Walking a Helical Minibinder Across a YceI-like Domain

Our target today is a lipid/polyisoprenoid-binding YceI-like domain-containing protein from Chloroflexota, and the sequence we work with may be just one domain of it.

Here is the target chain: MSISRLRQPTLTADFFTGSHRFSASVVLQNRRLTDILNDRLTDFLHIKDVYVSRINNPGEILGTYKTATLLKPHITFVALPTEADGLSKEHKYNTFSKSTEEIFITLPSFEISGRLEIIGKLDLKAILTIGTTKFMPIFQGNAVNALYPSVTFSGPVLLVNKVAVELFSVIEHG

The binder is a small helical protein of 66 residues, and this is where it begins: MEVSIEAIKDFILFMIRFLIEIANSGFLSKADLRELREAVKKAKALGIDLSELEEDLREIFEEAEQ

Modelled complex:
Amino acid sequence: MSISRLRQPTLTADFFTGSHRFSASVVLQNRRLTDILNDRLTDFLHIKDVYVSRINNPGEILGTYKTATLLKPHITFVALPTEADGLSKEHKYNTFSKSTEEIFITLPSFEISGRLEIIGKLDLKAILTIGTTKFMPIFQGNAVNALYPSVTFSGPVLLVNKVAVELFSVIEHG
Amino acid sequence: MEVSIEAIKDFILFMIRFLIEIANSGFLSKADLRELREAVKKAKALGIDLSELEEDLREIFEEAEQ
Repeated sequence: MSISRLRQPTLTADFFTGSHRFSASVVLQNRRLTDILNDRLTDFLHIKDVYVSRINNPGEILGTYKTATLLKPHITFVALPTEADGLSKEHKYNTFSKSTEEIFITLPSFEISGRLEIIGKLDLKAILTIGTTKFMPIFQGNAVNALYPSVTFSGPVLLVNKVAVELFSVIEHG
Repeated sequence: MEVSIEAIKDFILFMIRFLIEIANSGFLSKADLRELREAVKKAKALGIDLSELEEDLREIFEEAEQ
């Protein structure tokens, strides 16, 4: 085994910019995807088994690549197919004090709706502050392509890059 | 950039598996369902073997008809 690498566990997700979707896998290395995305030590994400498509025609691929580097600041959001594999360990420990709010977010090219879990009182400054959490999880998320609204992407969790947020609003009922 | 037929088939199967996983998590939207129907149509047209996925697909499509 001295010259070969053992395959590491991977997570498959859709990574979005303002124009493209990169359907790809990330080697987790005993971390959750949110931990990798929020890591301040690097601005890049190594992805593998990559399918490239345009956000206005997601059923058609433009190319495939065995490996690629995706720069984290250009990722506007990530769509996860399951809840458990992408979220940080800290998410688990805060469940007893959480409430949820329905929210609306705009990003370049996308309108996102879903649910944000909030600890304590709603505070928009605290939510949008880019401290140790650059990507915020939006549950039961739906991303609508702003120019082609019949094209949407949804999932149990969307990880939204706070840097890319243009408008953030809490939807009131009532 | 040239995309082979084998790459197209692999992508279609990938999309189907990804959308099934979203459905199994309980969050398949109407748009996701439409995308899944189109991907299944393409898979059948290209002769992709979906036998491993037929039960999952049947359950998803039957639930969507309710």

Every structure and every effect on binding I describe comes out of a prediction model, not a laboratory test.

Let me walk you over the site. It is built from strands and the loops beside them. At one end sit target residues I61, L62, G63 and T64, with Y51, P58 and G59 close by. Next come T12, A13, D14, R21 and S23, then P81 and T82, and finally Q140, T152, S154, G155 and P156. The binder lays its first helix along this surface: F11 meets Y51, G59 and I61, F14 meets T12, S23 and Y51, and F18 meets T12, A13, D14 and P81. V3 precedes the helix and touches I61. After the helix, F27 rests against Q140 and P156, and the second helix starts near T152 and S154. This starting design is the current lead.

The first mutant carries A7N and F11Y, both on helix 1. A7 makes only light contact with target residues Y51, I61 and T64, while F11 sits against Y51, G59 and I61. The A7N/F11Y variant will, by prediction, lose affinity for the target. The model cannot place either new side chain with confidence. Both mutations add polarity near a largely nonpolar patch, which may be the trouble, but we can't separate them. The current lead stays.

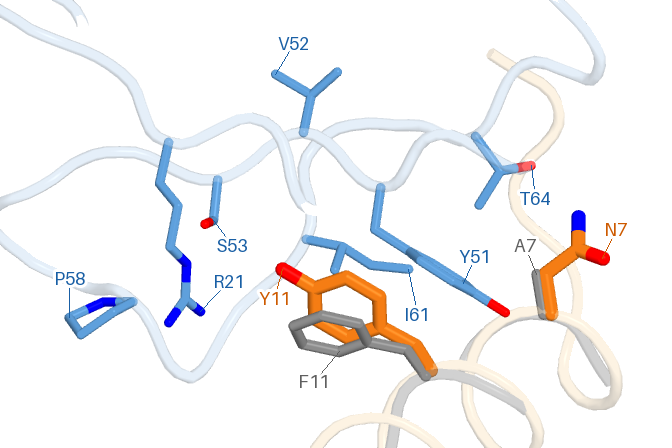
Close-up of F11Y and A7N laid onto the earlier design's pose, with the old side chains gray, the new ones orange and target residues R21, Y51, V52, S53, P58, I61 and T64 blue. In every panel, a dashed line is a polar contact in that particular model; the discussion ignores those that don't recur across predictions.

Next come D10M, A31T and K42N together. D10 lightly touches the target's Y51, A31 at the start of helix 2 lies against T152, and K42, further along that helix, grazes G59. Our model estimates that D10M/A31T/K42N diminishes binding. None of the three new residues gets a trustworthy position, so the contacts offer no explanation and no single mutation takes the blame. The current lead is unchanged.

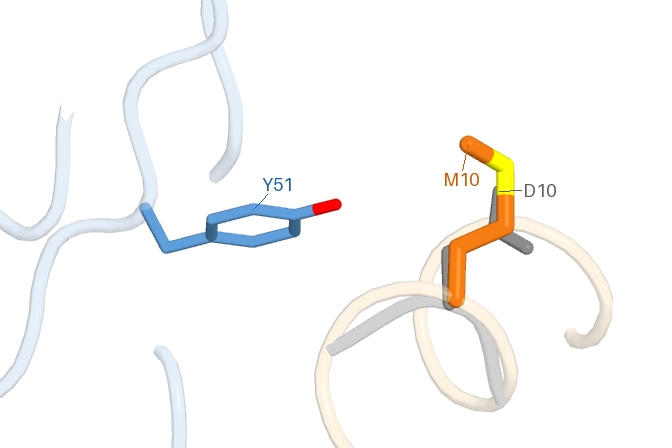
Close-up of D10M laid onto the earlier design's pose, beside target residue Y51.

Now A7E, a single mutation at that lightly used spot near Y51, I61 and T64. Introducing A7E into the binder is predicted to raise its affinity for the target. E7 now hydrogen-bonds to T64 and rests against it. A likely reason is that a longer, polar side chain gives T64 a partner that alanine can't provide. A7E is carried forward in the current lead.

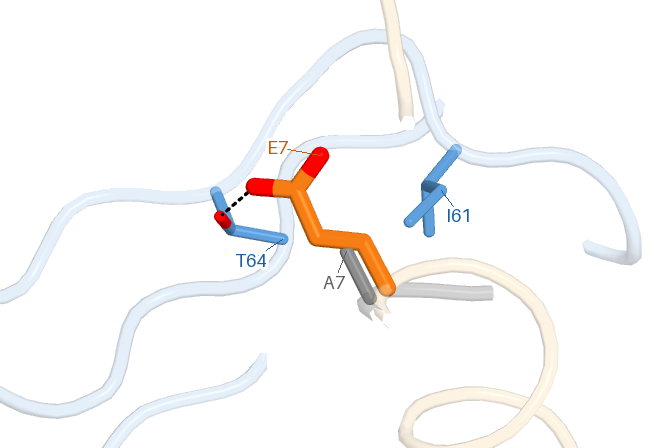
Close-up of A7E, with target residues I61 and T64.

Move one step along helix 1 to F14L. F14 lies against target residues T12, S23 and Y51. According to the structural model, F14L sharply decreases binding to the target. L14 has no reliable placement. Leucine is still greasy but has no aromatic ring, so the ring probably matters beside Y51. The current lead keeps F14.

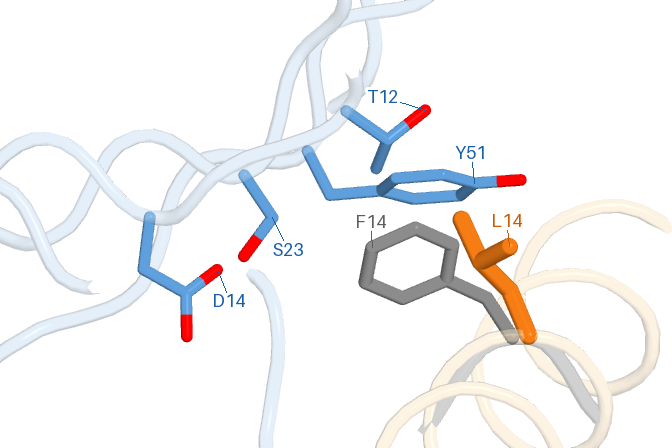
Close-up of F14L laid onto the earlier design's pose, near target residues T12, D14, S23 and Y51.

The next mutant pairs F11M with S29T. F11 covers Y51, G59 and I61, and S29, in the loop between the helices, lightly touches S154. Engineered into the current lead, the F11M/S29T pair is predicted to loosen binding to the target severely. Neither new side chain is placed with confidence. Losing the aromatic ring at 11 is a plausible cause, though S29T may contribute. Both go back.

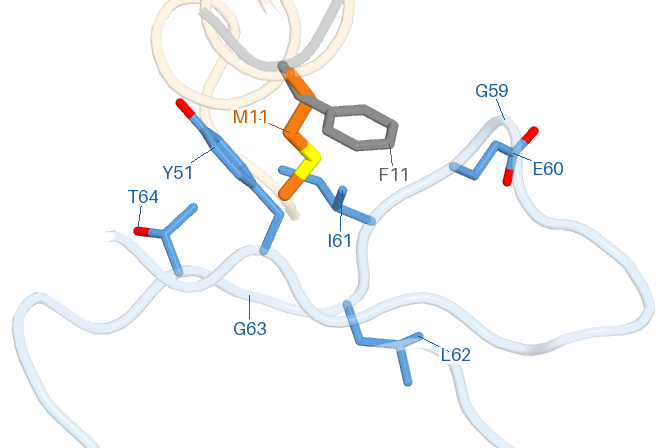
Close-up of F11M laid onto the earlier design's pose, near target residues Y51, G59, E60, I61, L62, G63 and T64.

Now toward the far end of the helix, with I22V and D32T. I22 leans on P81, and D32, early in helix 2, hydrogen-bonds to S154. The I22V/D32T variant will, by prediction, keep roughly the affinity of the current lead. V22 touches P81 and P156, while T32 only brushes S154. F11 also gives up G59, while F18 trades D14 for L80. Gains and losses may simply cancel. The current lead stays as it was.

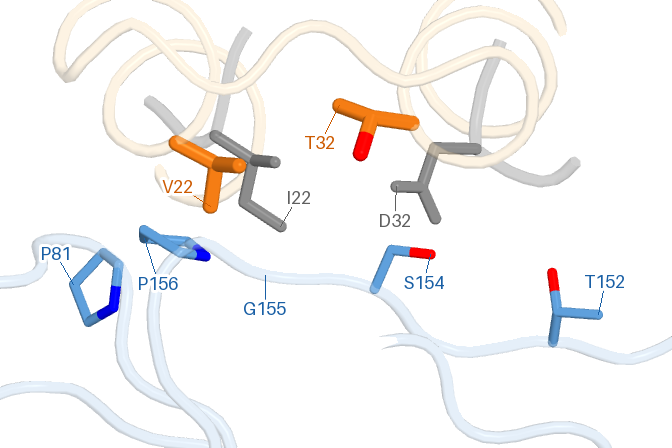
Close-up of I22V and D32T, with target residues P81, T152, S154, G155 and P156.

Three mutations come together next: F11M, E21L and F27L. F11 has its usual place on Y51, G59 and I61, E21 touches P81 and T82, and F27 sits on Q140, G155 and P156. Our model estimates that this combination diminishes binding. All three replacements lack a dependable position. Two aromatic rings disappear at once, a likely cost, but the triple mutant can't divide the loss among its parts. We keep the current lead.

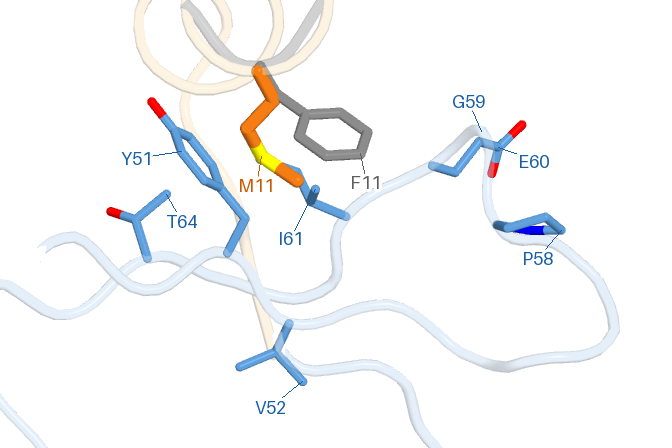
Close-up of F11M laid onto the earlier design's pose, near target residues Y51, V52, P58, G59, E60, I61 and T64.

Then M15R. M15 is on helix 1 and has slight contact with target residues R21, P58 and G59. Introducing M15R into the binder is predicted to raise its affinity for the target. R15 forms a salt bridge with D14, though it also sits close to the like-charged R21. The attraction to D14 probably outweighs that repulsion. M15R joins A7E in the current lead.

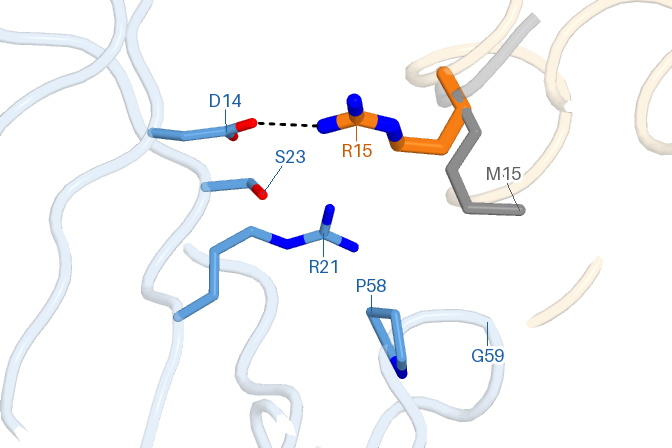
Close-up of M15R, with target residues D14, R21, S23, P58 and G59.

Here is a pair, F18R with S25N. F18 fills the area around T12, A13, D14 and P81, while S25, at the end of helix 1, hydrogen-bonds to the backbone of P81 and touches T82. According to the structural model, F18R/S25N decreases binding to the target. Yet R18 makes a salt bridge with D14 and hydrogen bonds to the backbone of T12 and A79, and N25 keeps the contacts S25 had. Perhaps those polar links don't repay the lost aromatic surface. Both mutations are dropped.

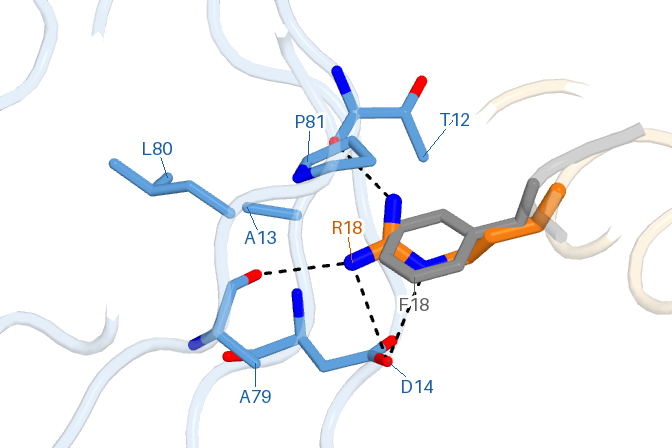
Close-up of F18R, with target residues T12, A13, D14, A79, L80 and P81.

On helix 2 we try K42E, at a lysine that only grazes the target's G59. Engineered into the current lead, the K42E mutation is predicted to loosen binding to the target. E42 has no steady contact, and E21 loses its touch on T82. These small changes hardly explain the drop, so I leave the cause open. K42 remains.

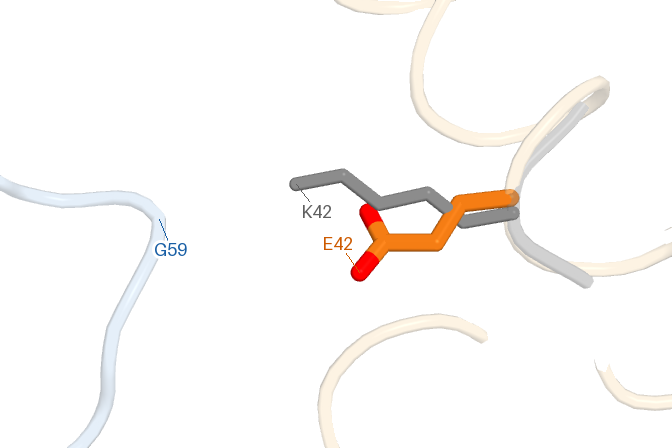
Close-up of K42E, with target residue G59.

Back to position 18, now with F18M alone. The phenylalanine touches T12, A13, D14 and P81. The F18M variant will, by prediction, lose a great deal of affinity for the target. M18 still reaches A13, D14 and P81, but not T12. Since methionine is also nonpolar, the flat ring itself is probably what is missed. F18 stays in the current lead.

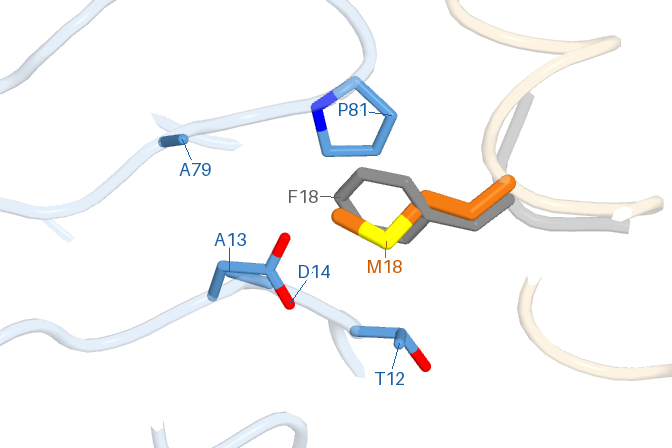
Close-up of F18M, with target residues T12, A13, D14, A79 and P81.

The next mutant combines V3L and I22F, at opposite ends of the site. V3 touches I61 and L62, and I22 touches P81 and P156. Our model estimates that V3L/I22F diminishes binding. This happens although L3 adds G63, F22 spreads over L80, P81, S154 and G155, R15 gains a hydrogen bond to S23, and E35 gains a salt bridge with R21. E7 and E21 each lose some contact, but that doesn't clearly account for the result. Neither mutation is kept.

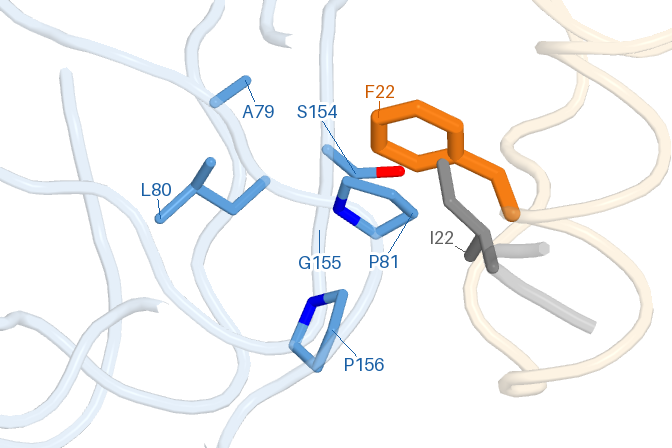
Close-up of I22F, with target residues A79, L80, P81, S154, G155 and P156.

So what does V3L do alone, against the same I61 and L62? Introducing V3L into the binder is predicted to lower its affinity for the target drastically. Here the model can't settle on a position for L3. The pocket may have little tolerance for a larger side chain, but that is only an inference. V3 stays.

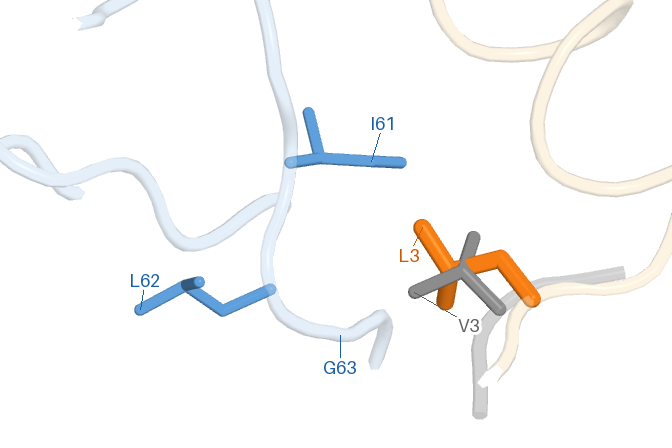
Close-up of V3L, with target residues I61, L62 and G63.

Now V3S and F18D together. V3 still sits on I61 and L62, and F18 on T12, A13, D14 and P81. According to the structural model, V3S/F18D decreases binding to the target by a wide margin. Neither residue has a confident pose. Both mutations remove nonpolar surface, and an acid at 18 would face the target's acidic D14, so either could hurt. The current lead is untouched.

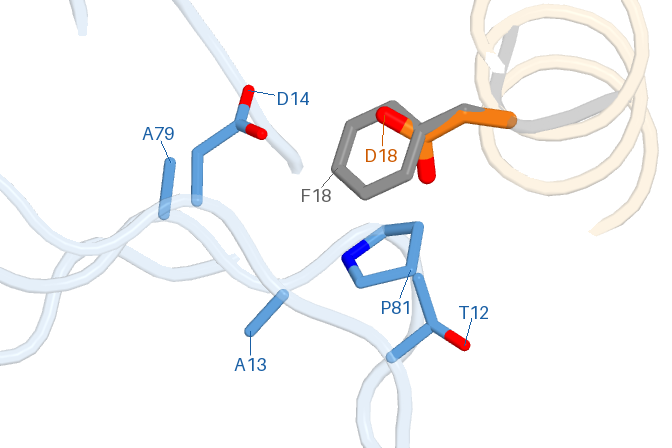
Close-up of F18D laid onto the earlier design's pose, near target residues T12, A13, D14, A79 and P81.

We return to position 7 with E7Y. In the current lead, E7 hydrogen-bonds to T64 and rests against it. Engineered into that lead, the E7Y mutation is predicted to loosen binding to the target severely. Y7 finds no reliable placement. A bulky ring is probably a poor substitute for the slim, charged glutamate here. E7 remains.

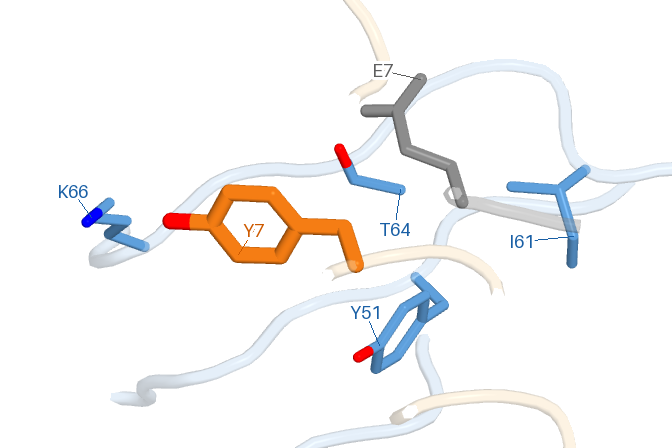
Close-up of E7Y, with target residues Y51, I61, T64 and K66.

Next, F14H and A39N. F14 covers T12, S23 and Y51, while A39, on helix 2, has no steady target contact. The F14H/A39N variant will, by prediction, gain affinity for the target. H14 stays against Y51 and hydrogen-bonds to S23, and R15 also gains a hydrogen bond to S23. Histidine keeps an aromatic ring while adding polarity, which plausibly suits this spot, though A39N came along and its share is unknown. Both enter the current lead.

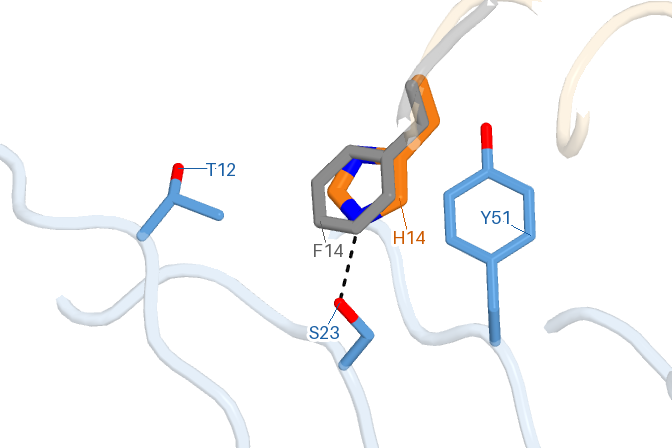
Close-up of F14H, with target residues T12, S23 and Y51.

E21T swaps an acid for a small polar residue where E21 touches P81. Our model estimates that E21T does not noticeably change binding. T21 still touches P81, which suggests the negative charge isn't essential here. E21 stays in the current lead.

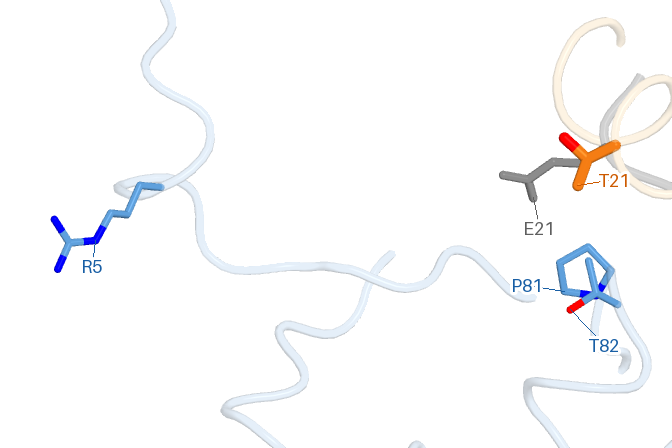
Close-up of E21T, with target residues R5, P81 and T82.

The following mutant has I22T and I60V. I22 touches P81, and I60, on helix 3, has no steady contact with the target. Introducing I22T/I60V into the binder is predicted to raise its affinity for the target. T22 still touches P81, and V60 remains away from the interface. The contacts don't explain the gain, and we can't assign it to either mutation. Both are carried forward.

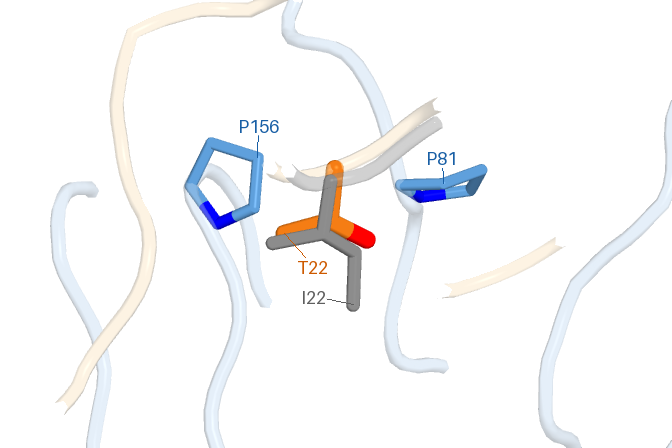
Close-up of I22T, with target residues P81 and P156.

One more combination: I20L, S29A and D32P. I20 has no steady target contact, while S29 and D32 both hydrogen-bond to S154. According to the structural model, I20L/S29A/D32P increases binding to the target. A29 only brushes S154, and P32 rests against it. T22 gains a hydrogen bond to the backbone of P81, while S25 loses its own. Nonpolar contact from P32 may help offset the lost hydrogen bonds, but the three mutations can't be untangled. All three are kept.

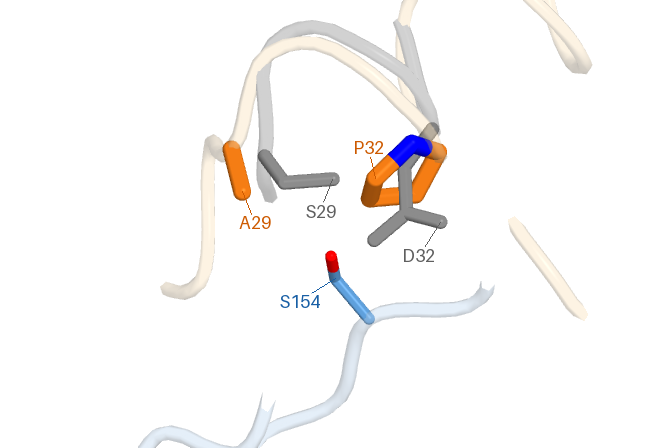
Close-up of D32P and S29A, with target residue S154.

That last mutant is the overall best, predicted to bind far better than the starting design, with a confidently modelled interface. Its sequence is: MEVSIEEIKDFILHRIRFLLETANSGFLAKAPLRELRENVKKAKALGIDLSELEEDLREVFEEAEQ

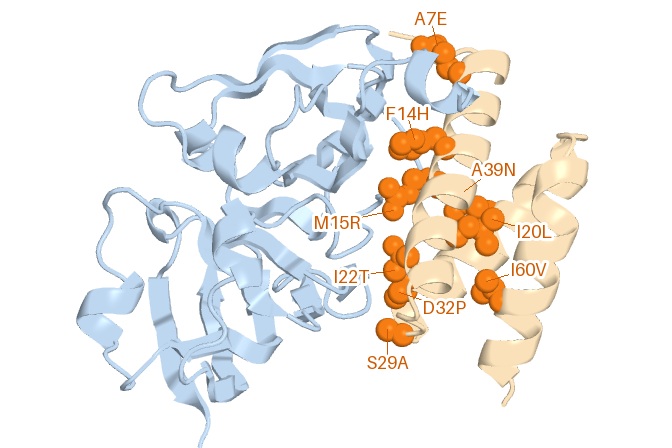
The whole final complex, with the target pale blue, the binder pale orange and the side chains that differ from the start shown as orange spheres.

So what does this target want from a binder? The predictions favor an aromatic core on helix 1. F18, near T12, A13, D14 and P81, should stay phenylalanine: methionine alone costs a lot, and the arginine and aspartate mutants also fall, each with a partner mutation. F11, over Y51, G59 and I61, looks similar, though its tyrosine and methionine versions were never tested alone. At 14, keep a ring: leucine does badly, while histidine does well alongside A39N.

Around that core, place polar groups where the target can answer them. Glutamate at 7 suits T64, better than alanine or tyrosine. Arginine at 15 suits D14, even with R21 nearby. At 3, keep the compact, nonpolar valine against I61 and L62; leucine alone is costly, and serine falls in a pair.

The far end seems more forgiving. Position 21 accepts threonine for glutamate, and 22 accepts threonine in a favorable pair, both near P81. Proline at 32 beside S154 belongs to a favorable trio, so its own value is uncertain. F27, by Q140, S154, G155 and P156, is best left aromatic for now, since its leucine version was only seen in a losing trio. K42 is also worth keeping, though the contacts don't say why.

What to avoid, then, is trading the helix 1 rings for flexible or charged chains, or assuming that more contacts mean a stronger predicted binder: F18R and the V3L/I22F pair both gain contacts and still lose ground.